# Mutating an antibody Fv against a C_GCAxxG_C_C family protein

The binder covers a patch of helices and loops on a C_GCAxxG_C_C family protein from Bacillota. The surface mixes charged side chains, exposed backbone and nonpolar tyrosine and methionine.

Target: MDLAKRVYYYMPDDKAVNQKNRGMFNCSEAMLRAINDKYNLNISEDAKVQMAAFGGGFFMGDACGLLVGGYAGLAHMYTPKTSPMANDKLKTVCREWYLRFNNNFDTVACNKMKPLTGGCSGHPMQAAKIFEKLVNDVGYQVGD

Starting Fv: VH: QVQLKESGPGLVAPSQSLSITCTVSGFSLTDFAVNWVRQPPGKGLEWLGMINDEGYKAYNSALKSRLSISKDNSKSQVFLKMNSLHTDDTARYYCAREGQPSLVYWGQGTTLTVSS VL: DIQMTQSPASLSASVGETVTITCRASGNKNDNVAWYQQKQGKSPQLLVYYADLLEDGVPSRFSGSGSGTQYSLKINSLQPEDFGSYYCQHGLRLPSTFGGGTKLEIK

Co-folded model of the target and the binder:
């Protein structure tokens, strides 16, 4: 139901629970899978698996995988099937996603976020809260 | 079953040092952070500090010079040490497991009295 | 450091009333703001986390709200078992802090 609880299902703190329930996903894939479930996006398994390369800030501590997973989710939600390249709404919501994420965490960089909070354990649910608020503010109709 | 249990000296003289042990079961200290919280009699909760799964530590800024948190993962124990005790340090001391959600699992607490 | 200013410090209300307890954060960033209930002689119990998510098993008459600097815990249709103390916590950014607490007394 809540996106935060959905992302926790894919990235729980308890590693034993994660192994028993759904398997282990990095932050980028977990975020996209949670968004897919929340908004009924019917994203293919191949597309979700592609997010595996975007965890750990591109494995370099750069852009947070939760941010990147959110970008992928927004692309599935706001890209018109008939005119994908002419999508001012996607550009607007992606920019707003970045700005809200950056304002909340003071950075988008994985290696700079961790010292603020003593690690990443709370970041998935907080990022999900930001994302869901954004989507509620912008509006999204399931099946658009 | 997730459990935390605090054990400490009960009564300590001023200027002495405190050592309290939190013994945990039902989870690994390599997976979760543990927080320390105290409550003076009739007063509110005060966060003291934490040690996370990787050993990163943070402390209450006002108490930082007197506090030390450490752990032994193999013994499932977290240690709180506080130097230079004052009568104002009289309180119930809790350990609690941090995670999502927040502090769901708390020990029952152990009372410390600082008195001559 | 972020400080949480909780109000009121004490509150008396009748069974069936709706009460609201507030916390003001000194910073304007969203955080894992949690709410705890503590009954006399017991350890605190989590009610709400990430401002508005209800912990499993907590009655639906409890709800949290807020963002930035303003947060609230609302108890609808107050019951006799709701007597006790309530605390907010700023729990994601370090160091963490609790609000000063609210003692809720049932008339």
């Amino acid at each position: 139901m809540d996106l935060a609880k959905r992302v926790y299902y894919y990235m729980p703190d308890d590693k034993a629970v994660n192994q028993k329930n759904r398997g282990m996903f990095n932050c980028s894939e977990a975020m996209l899978r949670a968004i897919n479930d929340k908004y009924n996006l019917n994203i293919s398994e191949d597309a979700k698996v592609q997010m595996a390369a975007f965890g750990g800030g591109f494995f370099m501590g750069d852009a947070c995988g939760l941010l990147v997973g959110g970008y992928a989710g927004l692309a599935h939600m706001y890209t018109p099937k008939t005119s994908p390249m002419a999508n001012d709404k996607l550009k607007t919501v992606c920019r707003e996603w970045y700005l809200r994420f950056n304002n909340n965490f003071d950075t988008v960089a994985c290696n700079k976020m961790k010292p603020l909070t003593g690690g990443c354990s709370g970041h998935p649910m907080q990022a999900a809260k930001i994302f869901e608020k954004l989507v509620n503010d912008v509006g999204y109709q399931v099946g658009d | 079953q997730v459990q935390l249990k605090e054990s400490g000296p009960g009564l300590v003289a001023p200027s002495q040092s405190l050592s309290i042990t939190c013994t945990v079961s039902g989870f690994s200290l390599t997976d979760f952070a543990v927080n320390w919280v105290r409550q003076p009699p009739g007063k509110g909760l005060e966060w003291l500090g934490m040690i996370n799964d990787e050993g990163y530590k943070a402390y209450n800024s006002a108490l930082k010079s007197r506090l030390s948190i450490s752990k032994d993962n193999s013994k499932s124990q977290v240690f709180l040490k506080m130097n230079s005790l004052h009568t104002d340090d009289t309180a119930r001391y809790y350990c609690a497991r941090e995670g999502q959600p927040s502090l769901v699992y708390w020990g029952q607490g152990t009372t410390l009295t600082v008195s001559s | 450091d972020i400080q949480m200013t909780q109000s009121p410090a004490s509150l008396s209300a009748s069974v069936g009333e709706t009460v609201t307890i507030t916390c003001r954060a000194s910073g304007n960033k969203n955080d894992n703001v949690a709410w705890y209930q503590q009954k006399q002689g017991k350890s605190p119990q989590l009610l709400v986390y990430y401002a508005d998510l209800l912990e499993d098993g907590v009655p639906s008459r409890f709800s949290g709200s807020g963002s930035g600097t303003q947060y609230s815990l609302k108890i609808n249709s107050l019951q006799p078992e709701d007597f006790g103390s309530y605390y907010c916590q700023h729990g994601l950014r370090l160091p963490s802090t609790f609000g000063g607490g609210t003692k809720l007394e049932i008339k």

All structures and outcomes here come from computed models, with nothing measured. Numbering runs sequentially along each chain. Each trial mutates the incumbent, the best design so far, and is compared with it.

## Trial 1

Heavy-chain Q100->K + light-chain L92->F. Q100 lies against target Y8, D13, S121, G122 and M125, while L92 touches target T117, G122 and Q126. The pair is predicted to be very harmful. No reliable binding pose emerges, and the blame cannot be divided.

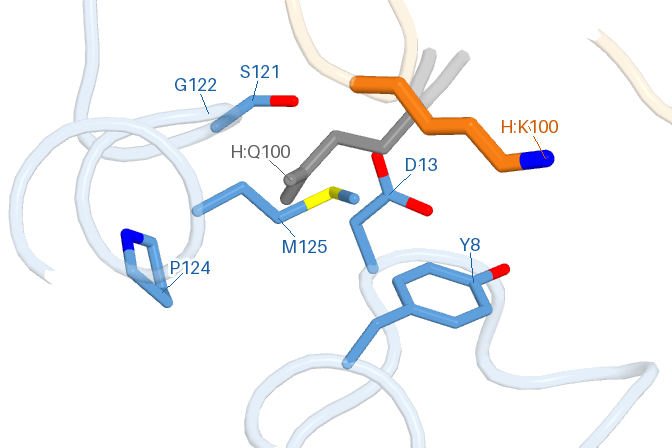
Heavy-chain Q100->K near target Y8, D13 and M125, with old side chains gray, new ones orange and target residues blue. Each close-up shows one of several predicted models, with close polar atoms joined by dashes; the text goes by what most predictions agree on, which may be fewer bonds.

## Trial 2

Light-chain Y50->F + D52->R + L92->V. Y50 hydrogen-bonds to the target's G122 backbone, D52 pairs with target K129, and L92 rests on target T117. The model predicts a very harmful effect and cannot place the Fv confidently. Arginine facing lysine could be repulsive, but that mutation is not isolated.

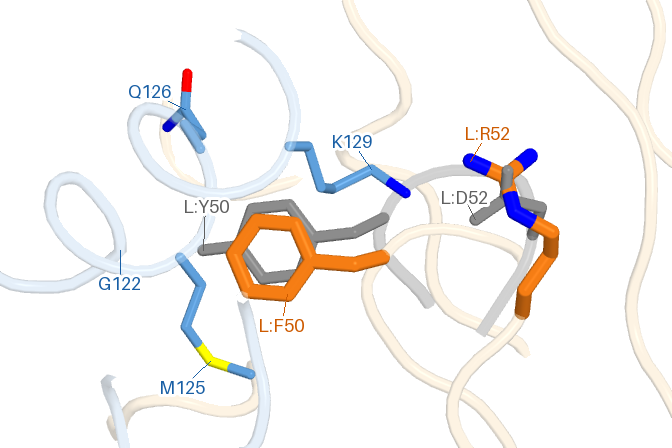
Light-chain Y50->F + D52->R with target G122, M125, Q126 and K129.

## Trial 3

Heavy-chain F32->L replaces a CDR-H1 ring that touches target D13 and D14. This is predicted to be harmless, with no real gain. Leucine reaches both aspartates, so the ring seems dispensable. The incumbent keeps F32.

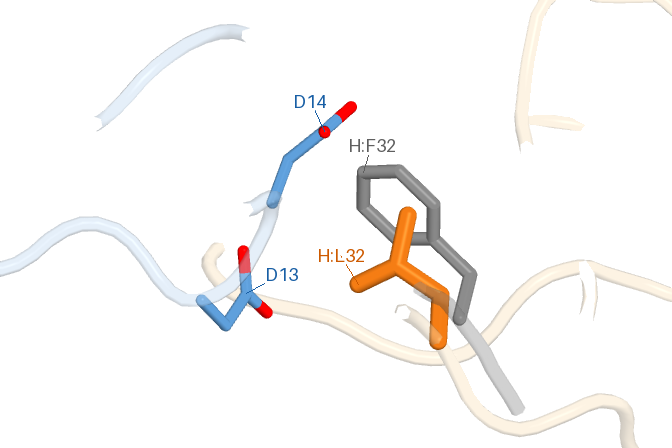
Heavy-chain F32->L beside target D13 and D14.

## Trial 4

Light-chain D52->E + L54->Y. In CDR-L2, D52 forms a salt bridge with target K129 and L54 grazes target K5. Together they are predicted to be harmful. Glutamate keeps the bridge and tyrosine remains peripheral. Light-chain R93 gains contact with target L116, but light-chain N30 loses its hydrogen bond to target N104, suggesting a small, unfavorable shift.

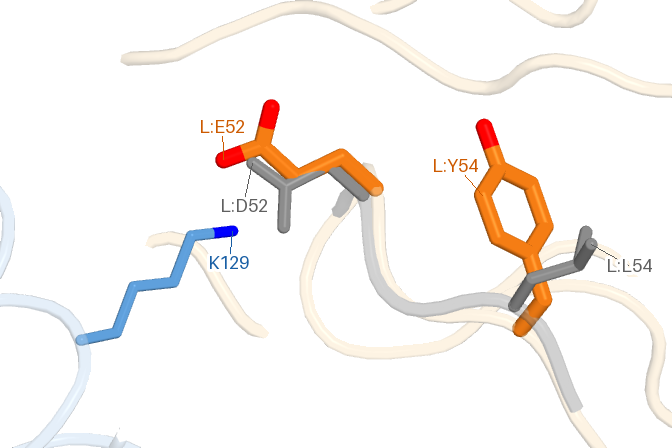
Light-chain D52->E + L54->Y with target K129.

## Trial 5

Light-chain L94->I alters a CDR-L3 residue that touches target T117 and shares a backbone hydrogen bond with target L116. Though conservative, the swap is predicted to be very harmful. No dependable pose results. Isoleucine branches next to the main chain, which may disturb the backbone pairing.

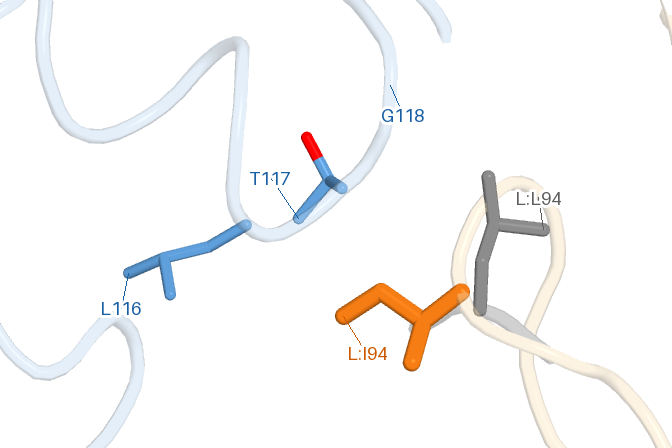
Light-chain L94->I near target L116, T117 and G118.

## Trial 6

Light-chain L53->Y changes a leucine resting on target D2. The prediction is harmful. Tyrosine hydrogen-bonds to D2 and reaches target A4, K5 and M125, but heavy-chain D31 loses its salt bridge to target K15 and heavy-chain Q100 leaves target S121. Bulk at one edge may tilt the Fv away from contacts elsewhere.

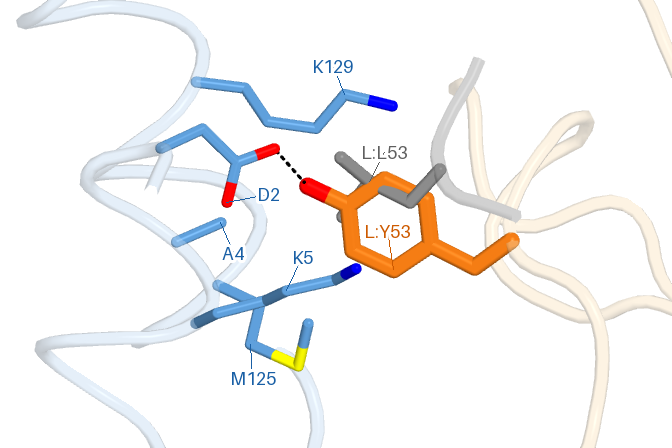
Light-chain L53->Y among target D2, A4, K5, M125 and K129.

## Trial 7

Heavy-chain N52->S + light-chain K29->T + light-chain R93->T. N52 hydrogen-bonds to the target's G118 backbone, and K29 and R93 both form salt bridges with target D106. This set is predicted to be very harmful, leaving no credible pose. Removing the positive charge around D106 is a plausible cause, though the shorter serine may contribute.

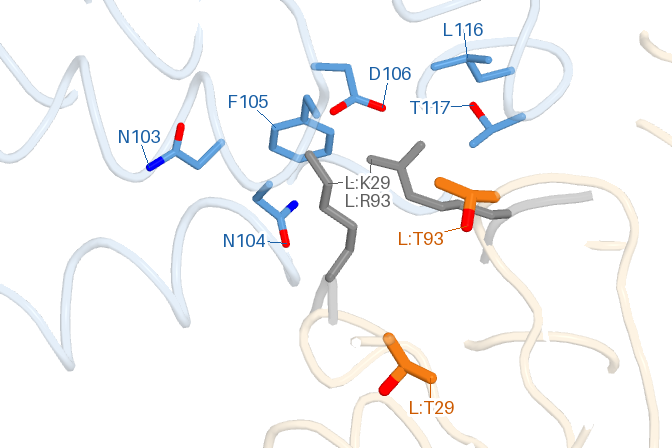
Light-chain K29->T + R93->T near target N103, N104 and D106.

## Trial 8

Heavy-chain F32->L + heavy-chain P101->I + light-chain D31->N. F32 touches target D13 and D14, P101 has no stable contact, and D31 brushes target Q126. The combination is predicted to be helpful and becomes the incumbent.

I101 now rests on target Y8, L32 keeps only D13, and N31 stays marginal. Heavy-chain Q100 rearranges, giving up its hydrogen bond to target S121. Nonpolar contact with Y8 could explain the gain, but this trial does not separate the mutations.

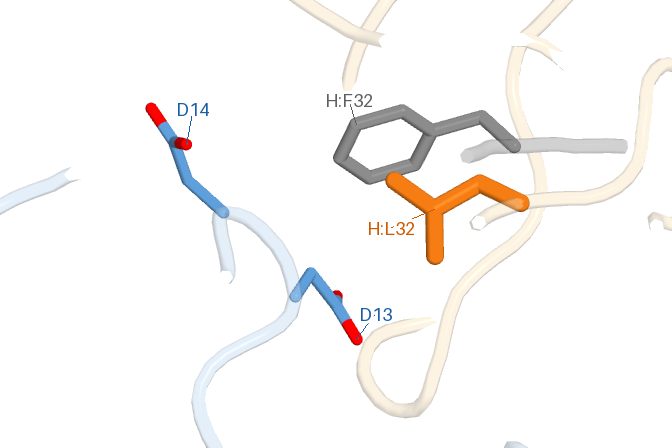
Heavy-chain F32->L with target D13 and D14.

## Trial 9

Light-chain L92->E puts a charge where leucine sits against target T117, G122 and Q126. A very harmful effect is predicted. Glutamate only skims target N104, L116 and T117, and new contacts from light-chain N30 do not compensate. The site probably favors a nonpolar side chain over a carboxylate lacking a partner.

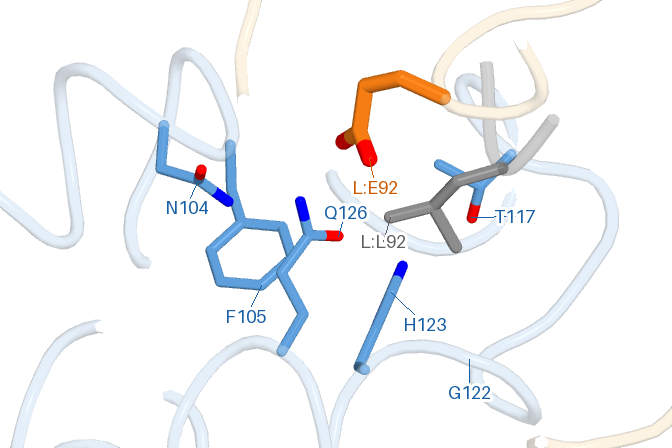
Light-chain L92->E near target T117, G122 and Q126.

## Trial 10

Heavy-chain G99->Y enlarges a CDR-H3 glycine that lightly touches target D13 and S121. It is predicted to be very harmful. Tyrosine packs against target Y8 and hydrogen-bonds to it, while heavy-chain D31 loses its packing on target K15. The loop may need glycine's small size or flexibility.

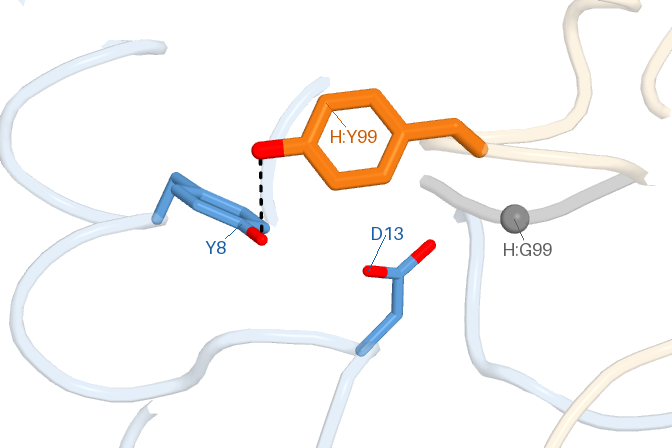
Heavy-chain G99->Y near target Y8 and D13, with the old binder laid onto the new pose.

## Trial 11

Heavy-chain I101->P restores proline where isoleucine touches target Y8. The reversal is predicted to be harmful. Proline contacts target G122 instead. This isolates a benefit from I101, probably through its packing on the tyrosine ring.

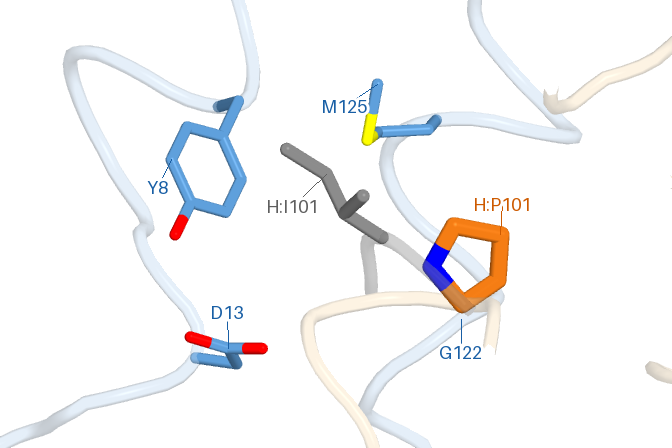
Heavy-chain I101->P with target Y8, D13, G122 and M125.

## Trial 12

Light-chain N30->D + Y50->F. N30 now barely reaches target N104, while Y50 hydrogen-bonds to the target's G122 backbone and lies on target M125, Q126 and K129. These mutations are predicted to be very harmful. F50 keeps the packing but loses the bond to G122, and D30 touches Q126. Either the missing hydroxyl or the added charge could be responsible.

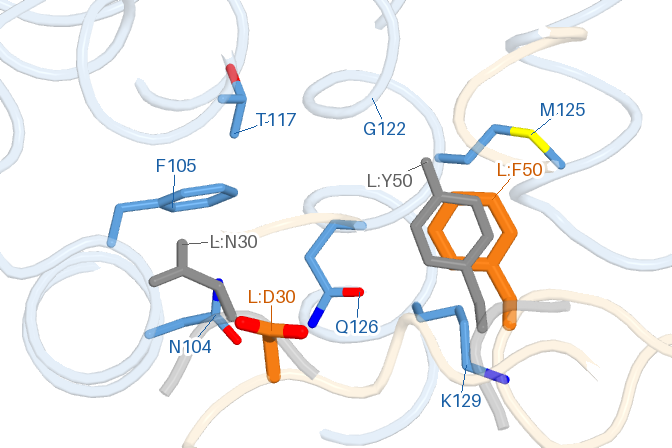
Light-chain N30->D + Y50->F near target N104, G122, M125 and Q126.

## Trial 13

Heavy-chain Q100->K + light-chain L53->F + light-chain L92->F. Q100 touches target Y8, P124 and M125 and hydrogen-bonds to the target's M11 backbone. L53 meets target D2, and L92 meets target T117, G122 and Q126. Again the prediction is very harmful.

Both rings gain neighbors, with F53 reaching target M125 and F92 reaching target F105 and H123, but K100 loses M11, P124 and M125. The pairing of K100 and F92 also fared badly in trial 1, and neither is tested alone.

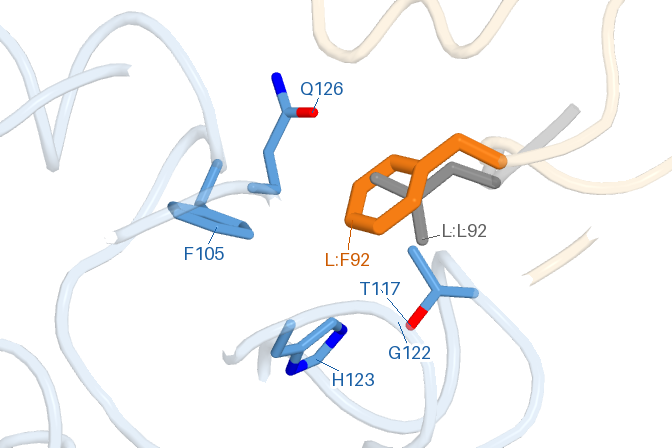
Light-chain L92->F among target F105, T117, G122, H123 and Q126.

## Trial 14

Light-chain N30->L replaces the CDR-L1 asparagine that skims target N104. The change is predicted to be harmless but no better, so N30 stays. Leucine gains a backbone hydrogen bond with N104 and touches target F105, L116 and T117. Why these contacts bring no benefit is unclear.

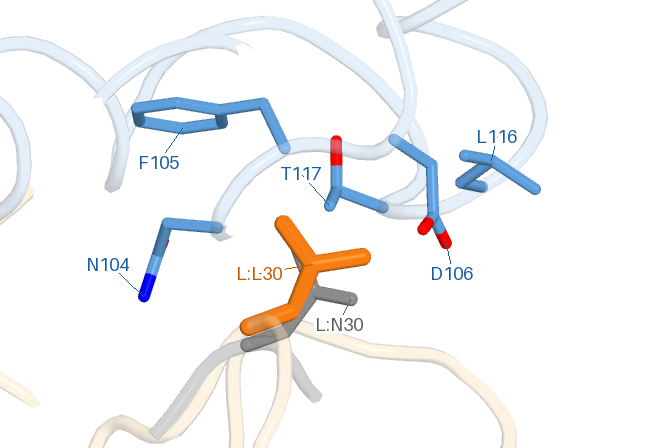
Light-chain N30->L beside target N104, F105, L116 and T117.

## Trial 15

Heavy-chain Q100->R + S102->G. Q100 sits among target Y8, M11, P124 and M125, while S102 has no lasting contact. This pair is predicted to be helpful, and both mutations enter the incumbent.

R100 keeps those neighbors, adds packing on target D13 and S121, and hydrogen-bonds to the backbones of both M11 and S121. Its guanidinium group can span backbone oxygens more readily than glutamine's amide or lysine's amine. G102 makes no steady contact but may relax the loop, so the credit remains undivided.

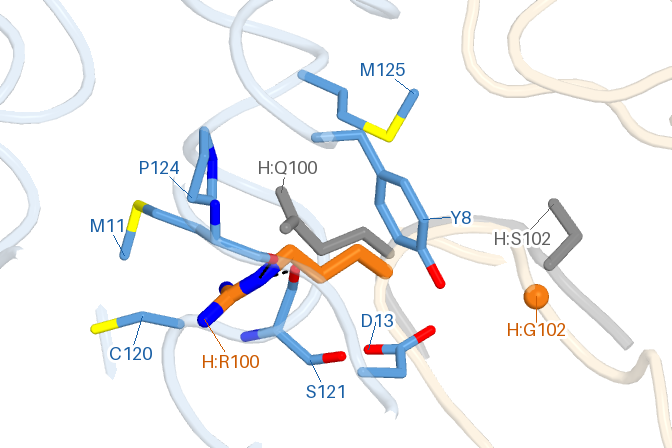
Heavy-chain Q100->R + S102->G near target Y8, M11, D13, S121 and M125.

## Trial 16

Light-chain Y50->F removes the hydroxyl that bonds to the target's G122 backbone. Alone, it is predicted to be harmless, and the incumbent stands. The ring still covers target M125, Q126 and K129 and now packs against G122, so it seems to matter more than the hydroxyl. That casts suspicion on light-chain N30->D in trial 12, although the incumbent has changed since.

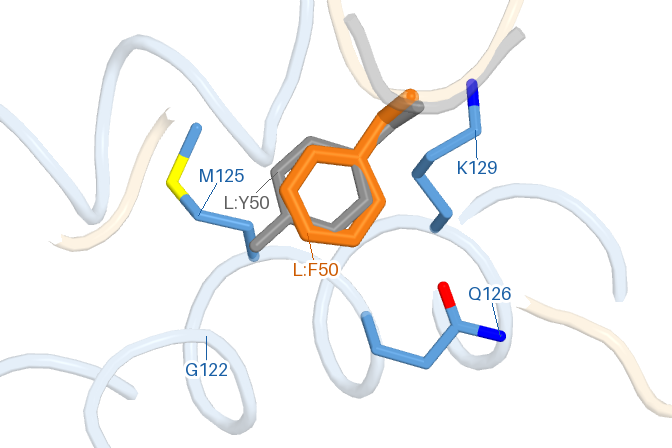
Light-chain Y50->F against target G122, M125, Q126 and K129.

## Trial 17

Light-chain N31->D returns aspartate to a position that grazes target Q126. The mutation is predicted to be helpful and is kept. D31 itself remains marginal, but light-chain N30 regains a backbone hydrogen bond to Q126, while light-chain R93 loses contact with target L116. A better-seated CDR-L1, or attraction toward target K129, might explain the gain.

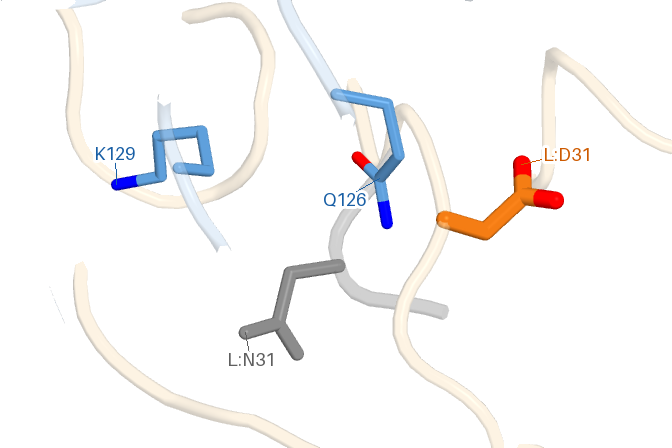
Light-chain N31->D near target Q126 and K129.

## What the target favors

The best design is the incumbent after trial 17: VH: QVQLKESGPGLVAPSQSLSITCTVSGFSLTDLAVNWVRQPPGKGLEWLGMINDEGYKAYNSALKSRLSISKDNSKSQVFLKMNSLHTDDTARYYCAREGRIGLVYWGQGTTLTVSS VL: DIQMTQSPASLSASVGETVTITCRASGNKNDNVAWYQQKQGKSPQLLVYYADLLEDGVPSRFSGSGSGTQYSLKINSLQPEDFGSYYCQHGLRLPSTFGGGTKLEIK

It carries heavy-chain F32->L + Q100->R + P101->I + S102->G, with the light chain back at its starting sequence. It is predicted to be far better than the start, with a confidently modelled interface.

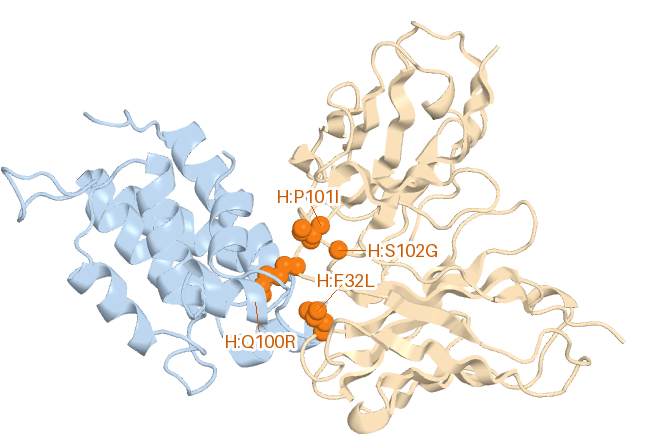
The final complex, with the target pale blue, the binder pale orange and side chains that differ from the start as orange spheres.

In the heavy chain, the predictions favor a CDR-H3 with glycine at 99, isoleucine at 101 against target Y8, and arginine at 100, tested only alongside G102, reaching the target's M11 and S121 backbones. Position 32 accepts leucine or phenylalanine.

In the light chain, they favor leucine at 92 and 94 over target T117, an aromatic ring at 50 over target M125, and aspartate at 31. The best model also keeps complementary charges: light-chain K29 and R93 with target D106, light-chain D52 with target K129, and heavy-chain D31 and R97 with target K15 and D14, respectively.

The predictions argue against tyrosine at heavy-chain 99 or light-chain 53, proline at heavy-chain 101, glutamate at light-chain 92 and isoleucine at light-chain 94. Lysine at heavy-chain 100, aspartate at light-chain 30 and broken charge pairs are suspect only from combined mutations. Extra contacts from a larger side chain are not enough, especially when existing ones are lost elsewhere.